The target is an RNA polymerase sigma-70 region 2 domain-containing protein from the FCB group, possibly just one domain of it.

Target sequence: MPIMELISFARSGDQEAFTSLMRSHEGGIQSFCRRFTKKPDDAEDLVLETFVEAYLKLNQLRNSEAIAHWLRSIARNLCRSWYRKQRMGSPSFSSDP

Starting nanobody, numbered sequentially like the target: QVQLVESGGGLVQAGGSLRLSCAASGYISLAGVMGWFRQAPGKEREGVAAMFLILGRTLYADSVKGRFTISRDKGKNTVYLQMDSLKPEDTATYYCAAGDFRRRRVNWDQWGQGTQVTVSS

Co-folded model of the target and the binder:
Amino acid sequence: MPIMELISFARSGDQEAFTSLMRSHEGGIQSFCRRFTKKPDDAEDLVLETFVEAYLKLNQLRNSEAIAHWLRSIARNLCRSWYRKQRMGSPSFSSDP
Amino acid sequence: QVQLVESGGGLVQAGGSLRLSCAASGYISLAGVMGWFRQAPGKEREGVAAMFLILGRTLYADSVKGRFTISRDKGKNTVYLQMDSLKPEDTATYYCAAGDFRRRRVNWDQWGQGTQVTVSS
Repeated sequence: MPIMELISFARSGDQEAFTSLMRSHEGGIQSFCRRFTKKPDDAEDLVLETFVEAYLKLNQLRNSEAIAHWLRSIARNLCRSWYRKQRMGSPSFSSDP
Repeated sequence: QVQLVESGGGLVQAGGSLRLSCAASGYISLAGVMGWFRQAPGKEREGVAAMFLILGRTLYADSVKGRFTISRDKGKNTVYLQMDSLKPEDTATYYCAAGDFRRRRVNWDQWGQGTQVTVSS
């Protein structure tokens, strides 16, 4: 499916379209996040947070052709925040992690 | 509004298997997490397994890694916990839970009624 159609479907609430869109960018975002972290698990957590943030903010993407850059800017902000907090641990099961 | 209904609990011999199901009524956001917790008598509730819906990433408690598997039906809001090589120590009430993931934390604000799993030696 063309990437422009995936974005259109994702904006309309199609969860499978959004998942497919994120899979196509996962490798690039993972490579970006690994530059900031020492442990692969920390990079995986940052990738996860990047796509959660992208999901919640998809309506802010003004130019569909800039999606890779937009995702990278979200990832960059999350990685900077993670680095300032001294690479906190992975997400917890607990309601009080 | 989301309601969570567990099923599949029961009595099983050590070394056996059970599969728990959790059906969610209503919409669950991709920003959400679904998971399983358990509580044995006299013990605090503990996390067992979780699935982040955005990419299907899973987490497991160390005590169940390699024995338990969380999974999801693509077309349904149902998650499963496949429990293999069960031990008496796995005896507990198992709860399905759902929440939102933000800032490296899950806010577990939706809970099922629980289903009993009893593993006899």

All structures and binding outcomes described here were computed rather than measured.

## Mutant 1: p.Leu55His

In the starting nanobody, Leu55 of CDR2 rested against the target's Glu26 and Phe51. Introduced into this parent, p.Leu55His produced a predicted loss in binding. The nanobody settled into a different pose, with histidine only grazing the target's Glu49. A polar ring was probably a poor substitute for a hydrocarbon side chain beside Phe51, and the parent was kept.

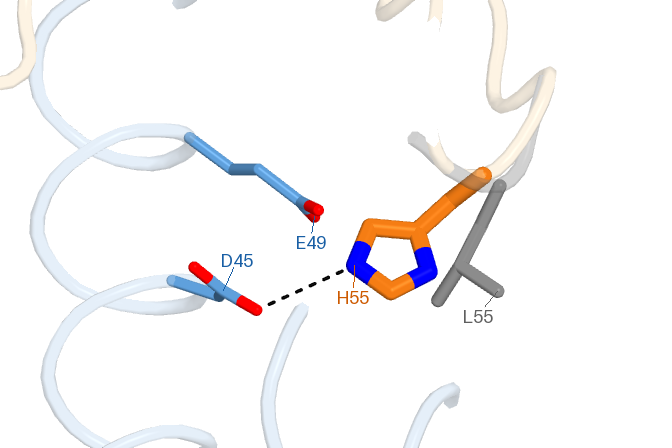
The p.Leu55His site near target Asp45 and Glu49, with the old binder laid onto the new pose, the old side chain gray, the new one orange and target residues blue. In every panel, a dashed line is a polar contact in that particular model; the description keeps to bonds found in a majority of the models.

## Mutant 2: p.Leu59Trp

Leu59, also in CDR2, lay against the target's Phe93. For p.Leu59Trp, the computed verdict was favorable, and this mutant became the parent. Tryptophan packed against Pro97 at the target's C-terminal end, while the binder's Arg57 lost its salt bridge to target Asp45. Aromatic rings pair well with proline, and the broader nonpolar surface may have outweighed that loss.

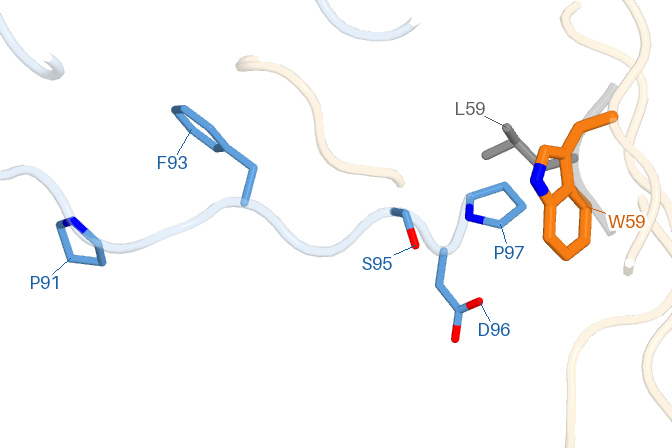
The p.Leu59Trp site with target Pro91, Phe93, Ser95, Asp96 and Pro97.

## Mutant 3: p.Phe52Leu

Phe52 of CDR2 touched the target's Leu48. The replacement p.Leu59Trp was now in the background, and adding p.Phe52Leu left the modelled hold on the target looser. Leucine still reached Leu48, but the binder's Phe101 no longer did. The larger aromatic ring may have helped organize the hydrophobic cluster around that target residue, so phenylalanine stayed.

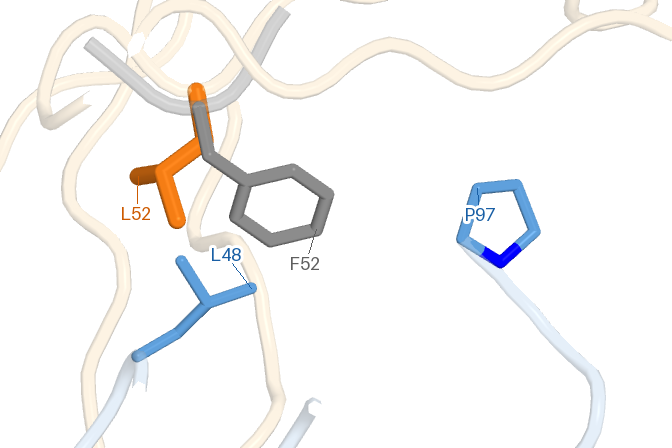
The p.Phe52Leu site with target Leu48 and Pro97.

## Mutant 4: p.Leu55Tyr

In the parent, Leu55 contacted the target's Glu26 and Phe51, and its backbone hydrogen-bonded to target Arg23. In the predictions, p.Leu55Tyr seemed to hurt binding, and it was dropped.

Tyrosine packed against all three residues and hydrogen-bonded to Glu26. The binder's Trp108 also picked up target Ser95, and its Arg57 regained the bridge to Asp45. In CDR1, however, Ile28 lost a backbone hydrogen bond to target Gln15, and Ser29 left target Tyr55. Accommodating the bulky ring may have disturbed the fit of the neighboring loop.

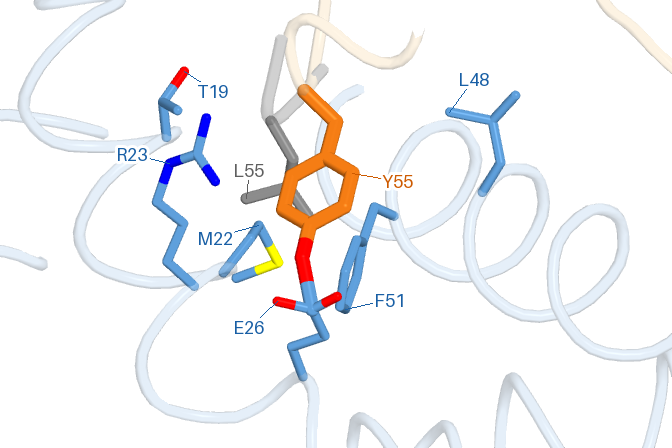
The p.Leu55Tyr site with target residues including Arg23, Glu26 and Phe51.

## Mutant 5: p.Ser29Tyr

Ser29 of CDR1 sat against the target's Tyr55. The replacement p.Ser29Tyr made predicted binding weaker and was not kept. Despite its size, the new ring only brushed the target's Gln15 and Tyr55. A small residue could apparently nestle in where a large one found no useful fit.

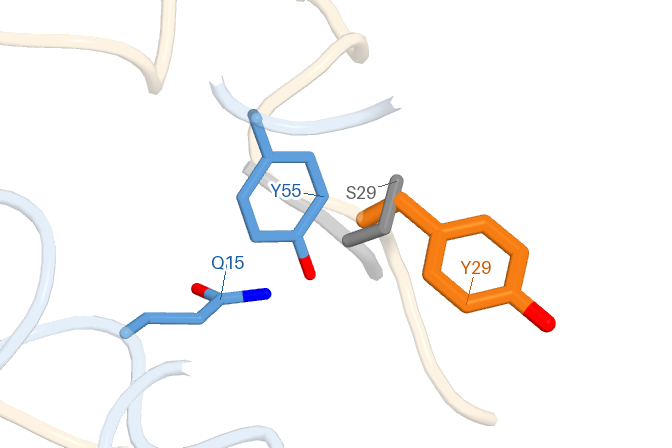
The p.Ser29Tyr site with target Gln15 and Tyr55.

## Mutant 6: p.Leu55Pro

The binder's Leu55 offered both a side chain to target Glu26 and Phe51 and a backbone hydrogen bond to target Arg23. Once p.Leu55Pro was made, the modelled interaction was severely undermined, and the parent stood. No reliable pose emerged, so there were no contacts to inspect. Proline restricts the backbone and has no amide hydrogen to donate, and either property could have upset this part of CDR2.

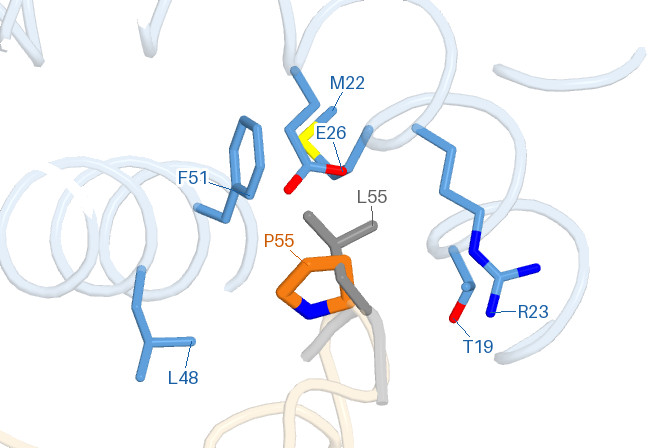
The p.Leu55Pro site with target residues including Met22, Arg23, Glu26 and Phe51.

## Mutant 7: p.Val106Phe

Val106 of CDR3 had no consistent contact with the target. Placed in the parent, p.Val106Phe brought a loss in computed binding, so valine remained. Phenylalanine merely skimmed the target's Ser92, Phe93 and Ser95, while the binder's Phe101 came away from target Leu48. The added bulk may have shifted CDR3 without earning firm packing of its own.

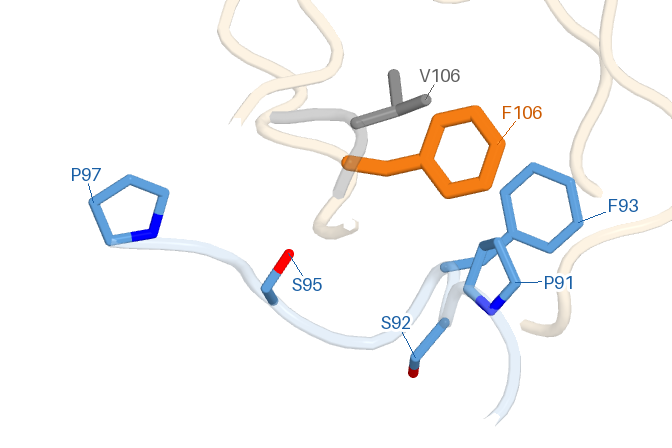
The p.Val106Phe site with target residues including Ser92, Phe93 and Ser95.

## Mutant 8: p.Phe52Tyr

The parent's Phe52 leaned on the target's Leu48. For p.Phe52Tyr, the predicted verdict was about neutral, and the parent was retained. Tyrosine kept the Leu48 contact, although the binder's Ser29 slipped off target Tyr55. Together with the leucine mutant, this suggested that the aromatic ring mattered here, while a hydroxyl added no clear benefit.

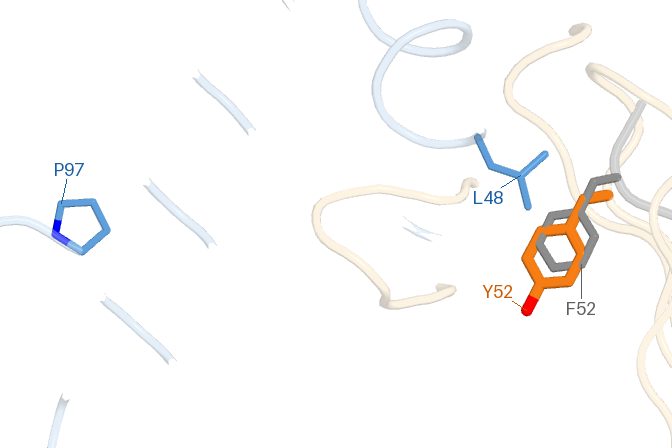
The p.Phe52Tyr site with target Leu48 and Pro97.

## Mutant 9: p.Leu55Glu

Leu55 of the binder lay beside the target's Glu26 and Phe51, with its backbone bonded to target Arg23. The replacement p.Leu55Glu left the predicted grip far looser and was discarded.

Glutamate packed against target Leu48 and Phe51, but its negative charge sat close to that of Glu26, and the Arg23 bond was gone. The binder's Arg57 regained target Asp45, while its Ser29 lost target Tyr55. Charge repulsion and the cost of putting a carboxylate against hydrophobic residues were the likely problems.

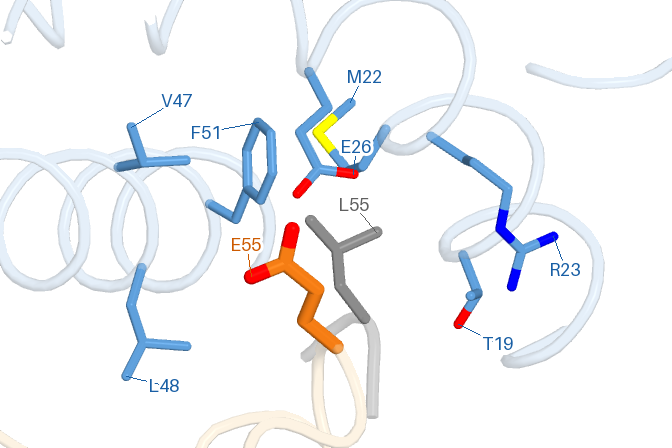
The p.Leu55Glu site with target residues including Glu26, Leu48 and Phe51.

## Mutant 10: p.Met34Ile

Met34 of CDR1 made no steady contact with the target. By the computation, p.Met34Ile seemed to help binding, and it joined p.Leu59Trp in the new parent. Isoleucine made no steady contact either, so the interface did not explain the gain. This position usually points into a nanobody's core, where a stiffer, branched side chain might support the binding loops.

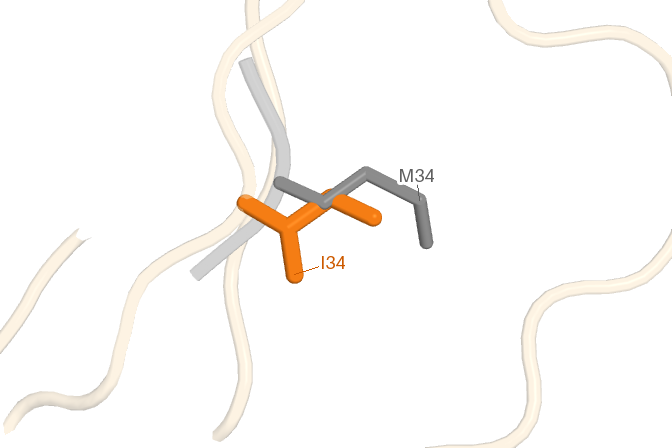
The p.Met34Ile site, with no target residue close enough to be drawn.

## Mutant 11: p.Ala50Met

Ala50, at the base of CDR2, packed against the target's Phe93. The replacement p.Ala50Met made modelled binding weaker, and alanine was kept.

Methionine touched target Ser95 instead, and the binder's Trp59 lost the contact it had with Phe93 in this parent. Elsewhere, binder Arg57 switched its salt bridge from target Glu26 to Asp45, binder Ala31 gained target Leu56, and binder Ser29 lost target Tyr55. The longer side chain probably filled space that alanine had left open for the Phe93 ring.

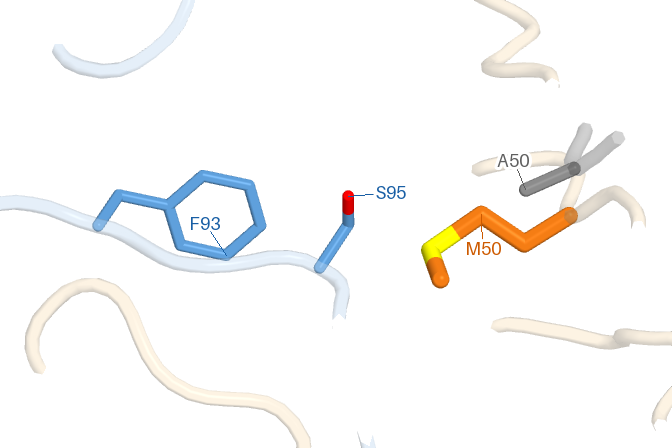
The p.Ala50Met site with target Phe93 and Ser95.

## Mutant 12: p.Ile54Gly

Ile54 of CDR2 sat in a hydrophobic patch formed by the target's helical residues Phe18, Phe51 and Val52. With p.Ile54Gly in place, the predicted interaction was badly undermined, and the mutant was set aside. It gave no trustworthy pose. Removing the side chain presumably left the patch unfilled, and glycine may also have made the loop more flexible.

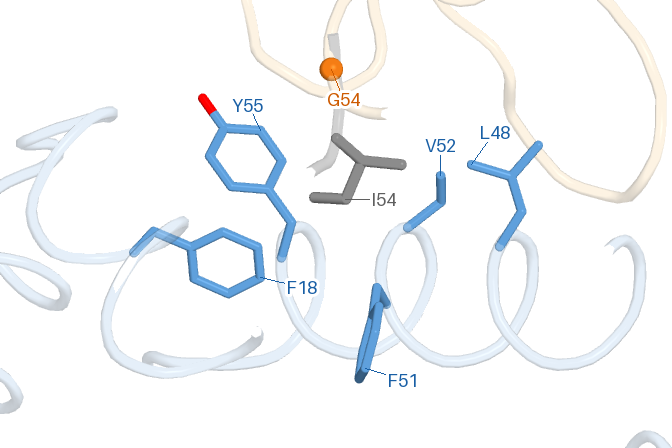
The p.Ile54Gly site with target Phe18, Leu48, Phe51, Val52 and Tyr55.

## Mutant 13: p.Ile54Tyr

The next replacement put an aromatic ring where the binder's Ile54 met target Phe18, Phe51 and Val52. Introduced into the parent, p.Ile54Tyr produced a large loss in predicted binding and was not carried forward. Here too, the nanobody could not be placed with confidence. With glycine also disfavored, the patch seemed to need a particular size and shape, which a long ring with a polar tip did not supply.

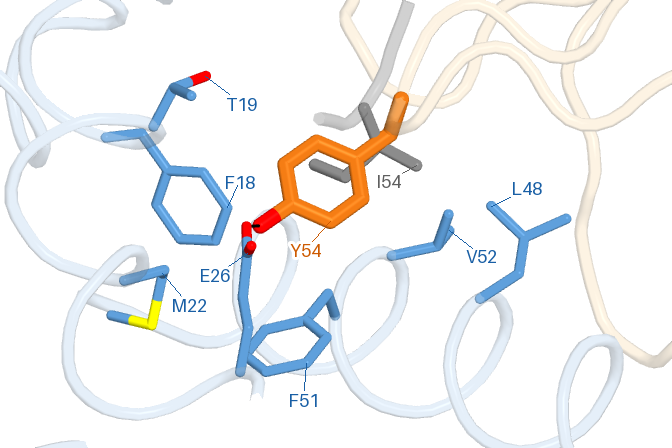
The p.Ile54Tyr site with target residues including Phe18, Phe51 and Val52.

## Mutant 14: p.Arg105Ser

Arg105 of CDR3 formed a salt bridge with the target's Asp96. The computed verdict on p.Arg105Ser was unfavorable, so arginine stayed. Serine found no lasting partner, and the binder also lost contacts from Trp59 to target Ser94, Phe101 to target Asp45 and Val106 to target Phe93. The charge pair may have helped hold the target's C-terminal stretch against the nanobody.

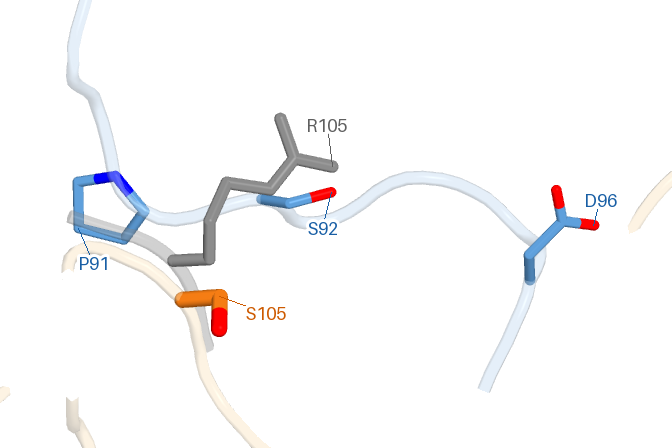
The p.Arg105Ser site with target Pro91, Ser92 and Asp96.

## Mutant 15: p.Ile54Leu

Here the binder's Ile54, lodged against target Phe18, Phe51 and Val52, was exchanged for its isomer. The replacement p.Ile54Leu left the modelled hold much looser, and the parent was unchanged.

Leucine touched the same residues and added target Leu48. However, the binder's Leu55 and Arg57 both lost target Glu26, with Arg57 turning to Asp45, and its Phe101 lost target Asp45. These shifts did not obviously account for so large a drop. Isoleucine's branch next to the backbone may have set the loop's shape in a way that glycine, tyrosine and leucine could not.

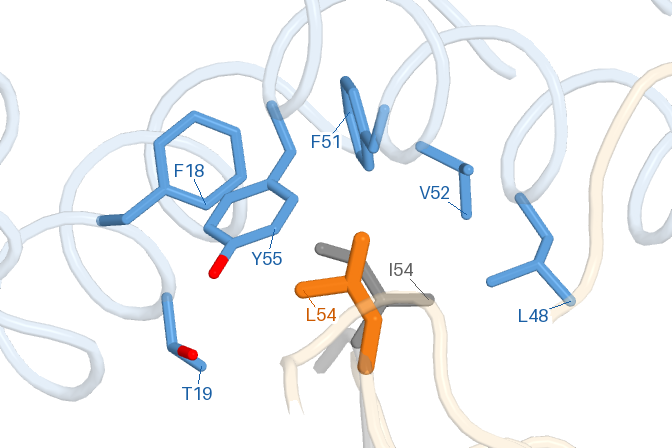
The p.Ile54Leu site with target residues including Phe18, Leu48, Phe51 and Val52.

## Mutant 16: p.Leu55Ile

The reverse exchange came at binder Leu55, which touched target Glu26 and Phe51 and hydrogen-bonded through its backbone to target Arg23. In the predictions, p.Leu55Ile seemed to help binding, and this mutant became the parent.

Isoleucine kept the backbone bond and packed against the target's Met22, Arg23, Leu48 and Phe51. Next door, binder Ile54 gained a backbone hydrogen bond to target Thr19, although binder Ser29 and Arg102 lost target Tyr55 and Leu56, respectively. A compact, nonpolar side chain branched near the backbone probably seated CDR2 better than leucine, without the bulk, polarity or backbone restriction of the other replacements tried here.

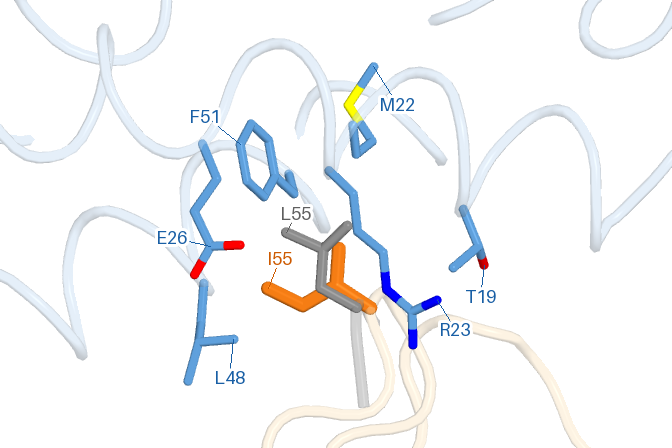
The p.Leu55Ile site with target residues including Thr19, Met22, Arg23, Leu48 and Phe51.

## Mutant 17: p.Leu53Phe

Leu53 of CDR2 made only glancing contact with the target's Thr19. The replacement p.Leu53Phe made predicted binding far weaker and was rejected. No dependable pose was found, and the loss of so light a contact could hardly explain that. The larger ring may have distorted the loop that presented Ile54 and Ile55 to the target.

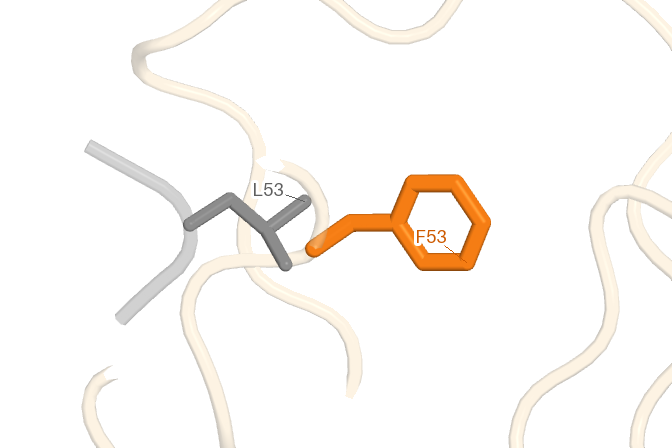
The p.Leu53Phe site, with no target residue near enough to be drawn.

## Mutant 18: p.Arg57Gln

In this parent, Arg57 of CDR2 formed a salt bridge with the target's Glu44 and lay against its Leu48. Once p.Arg57Gln was made, the computed interaction was undermined, so arginine was retained. Glutamine preserved the Leu48 contact but could not form the salt bridge, and the binder's Phe101 lost target Asp45. A positive charge likely suited this acidic surface, where arginine had paired with Glu26, Glu44 or Asp45 in different designs.

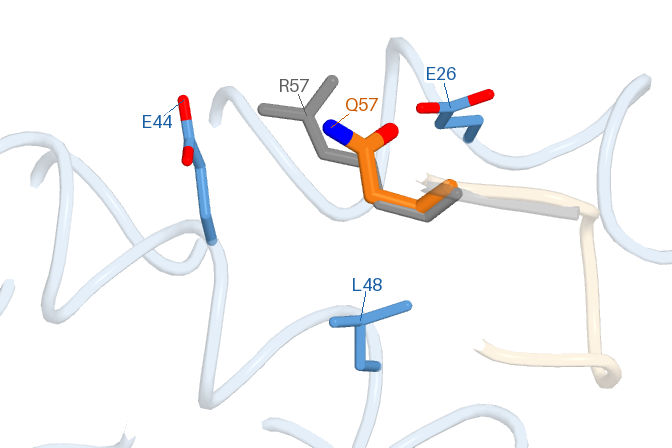
The p.Arg57Gln site with target Glu26, Glu44 and Leu48.

## What the predictions favor

The best design was mutant 16, which carried p.Met34Ile, p.Leu55Ile and p.Leu59Trp. It was predicted to bind far better than the starting nanobody, with a confidently modelled interface.

Final sequence: QVQLVESGGGLVQAGGSLRLSCAASGYISLAGVIGWFRQAPGKEREGVAAMFLIIGRTWYADSVKGRFTISRDKGKNTVYLQMDSLKPEDTATYYCAAGDFRRRRVNWDQWGQGTQVTVSS

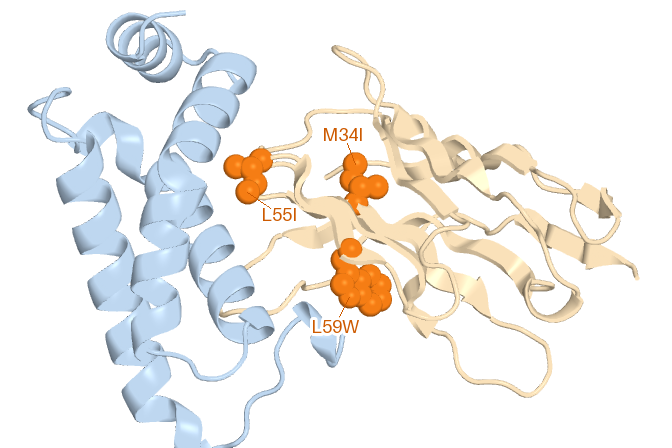
The whole final complex, with the target pale blue, the binder pale orange and the side chains that differ from the start as orange spheres.

Above all, the predictions favored a close fit between CDR2 and the target's hydrophobic helical surface of Phe18, Met22, Leu48, Phe51 and Val52. Isoleucine was the best residue tried at both binder positions 54 and 55, where the backbone also hydrogen-bonded to target Thr19 and Arg23. An aromatic ring at position 52 suited target Leu48. In CDR1, Tyr27 and Leu30 met target Tyr55, though neither was varied, and Ile34 appeared to help indirectly.

The target's C-terminal stretch around Phe93 and Pro97 favored a broad tryptophan at binder position 59 and a small alanine at 50, with the binder's Val106 and Trp108 also packing on Phe93. The target's acidic residues favored positive partners: binder Arg57 paired with Glu44, and the untested Arg104 with Asp42 and Asp45. Arginine was also preferred to serine at binder position 105, although its bridge to Asp96 was not seen in the final model.

The changes to avoid, by these predictions, were a negative charge, proline or a polar ring at binder position 55, even a conservative swap at 54, extra bulk at 29, 50, 53 or 106, and loss of the charge at 57 or 105. New contacts alone were a poor guide, since several mutants gained them and were still predicted to bind more weakly.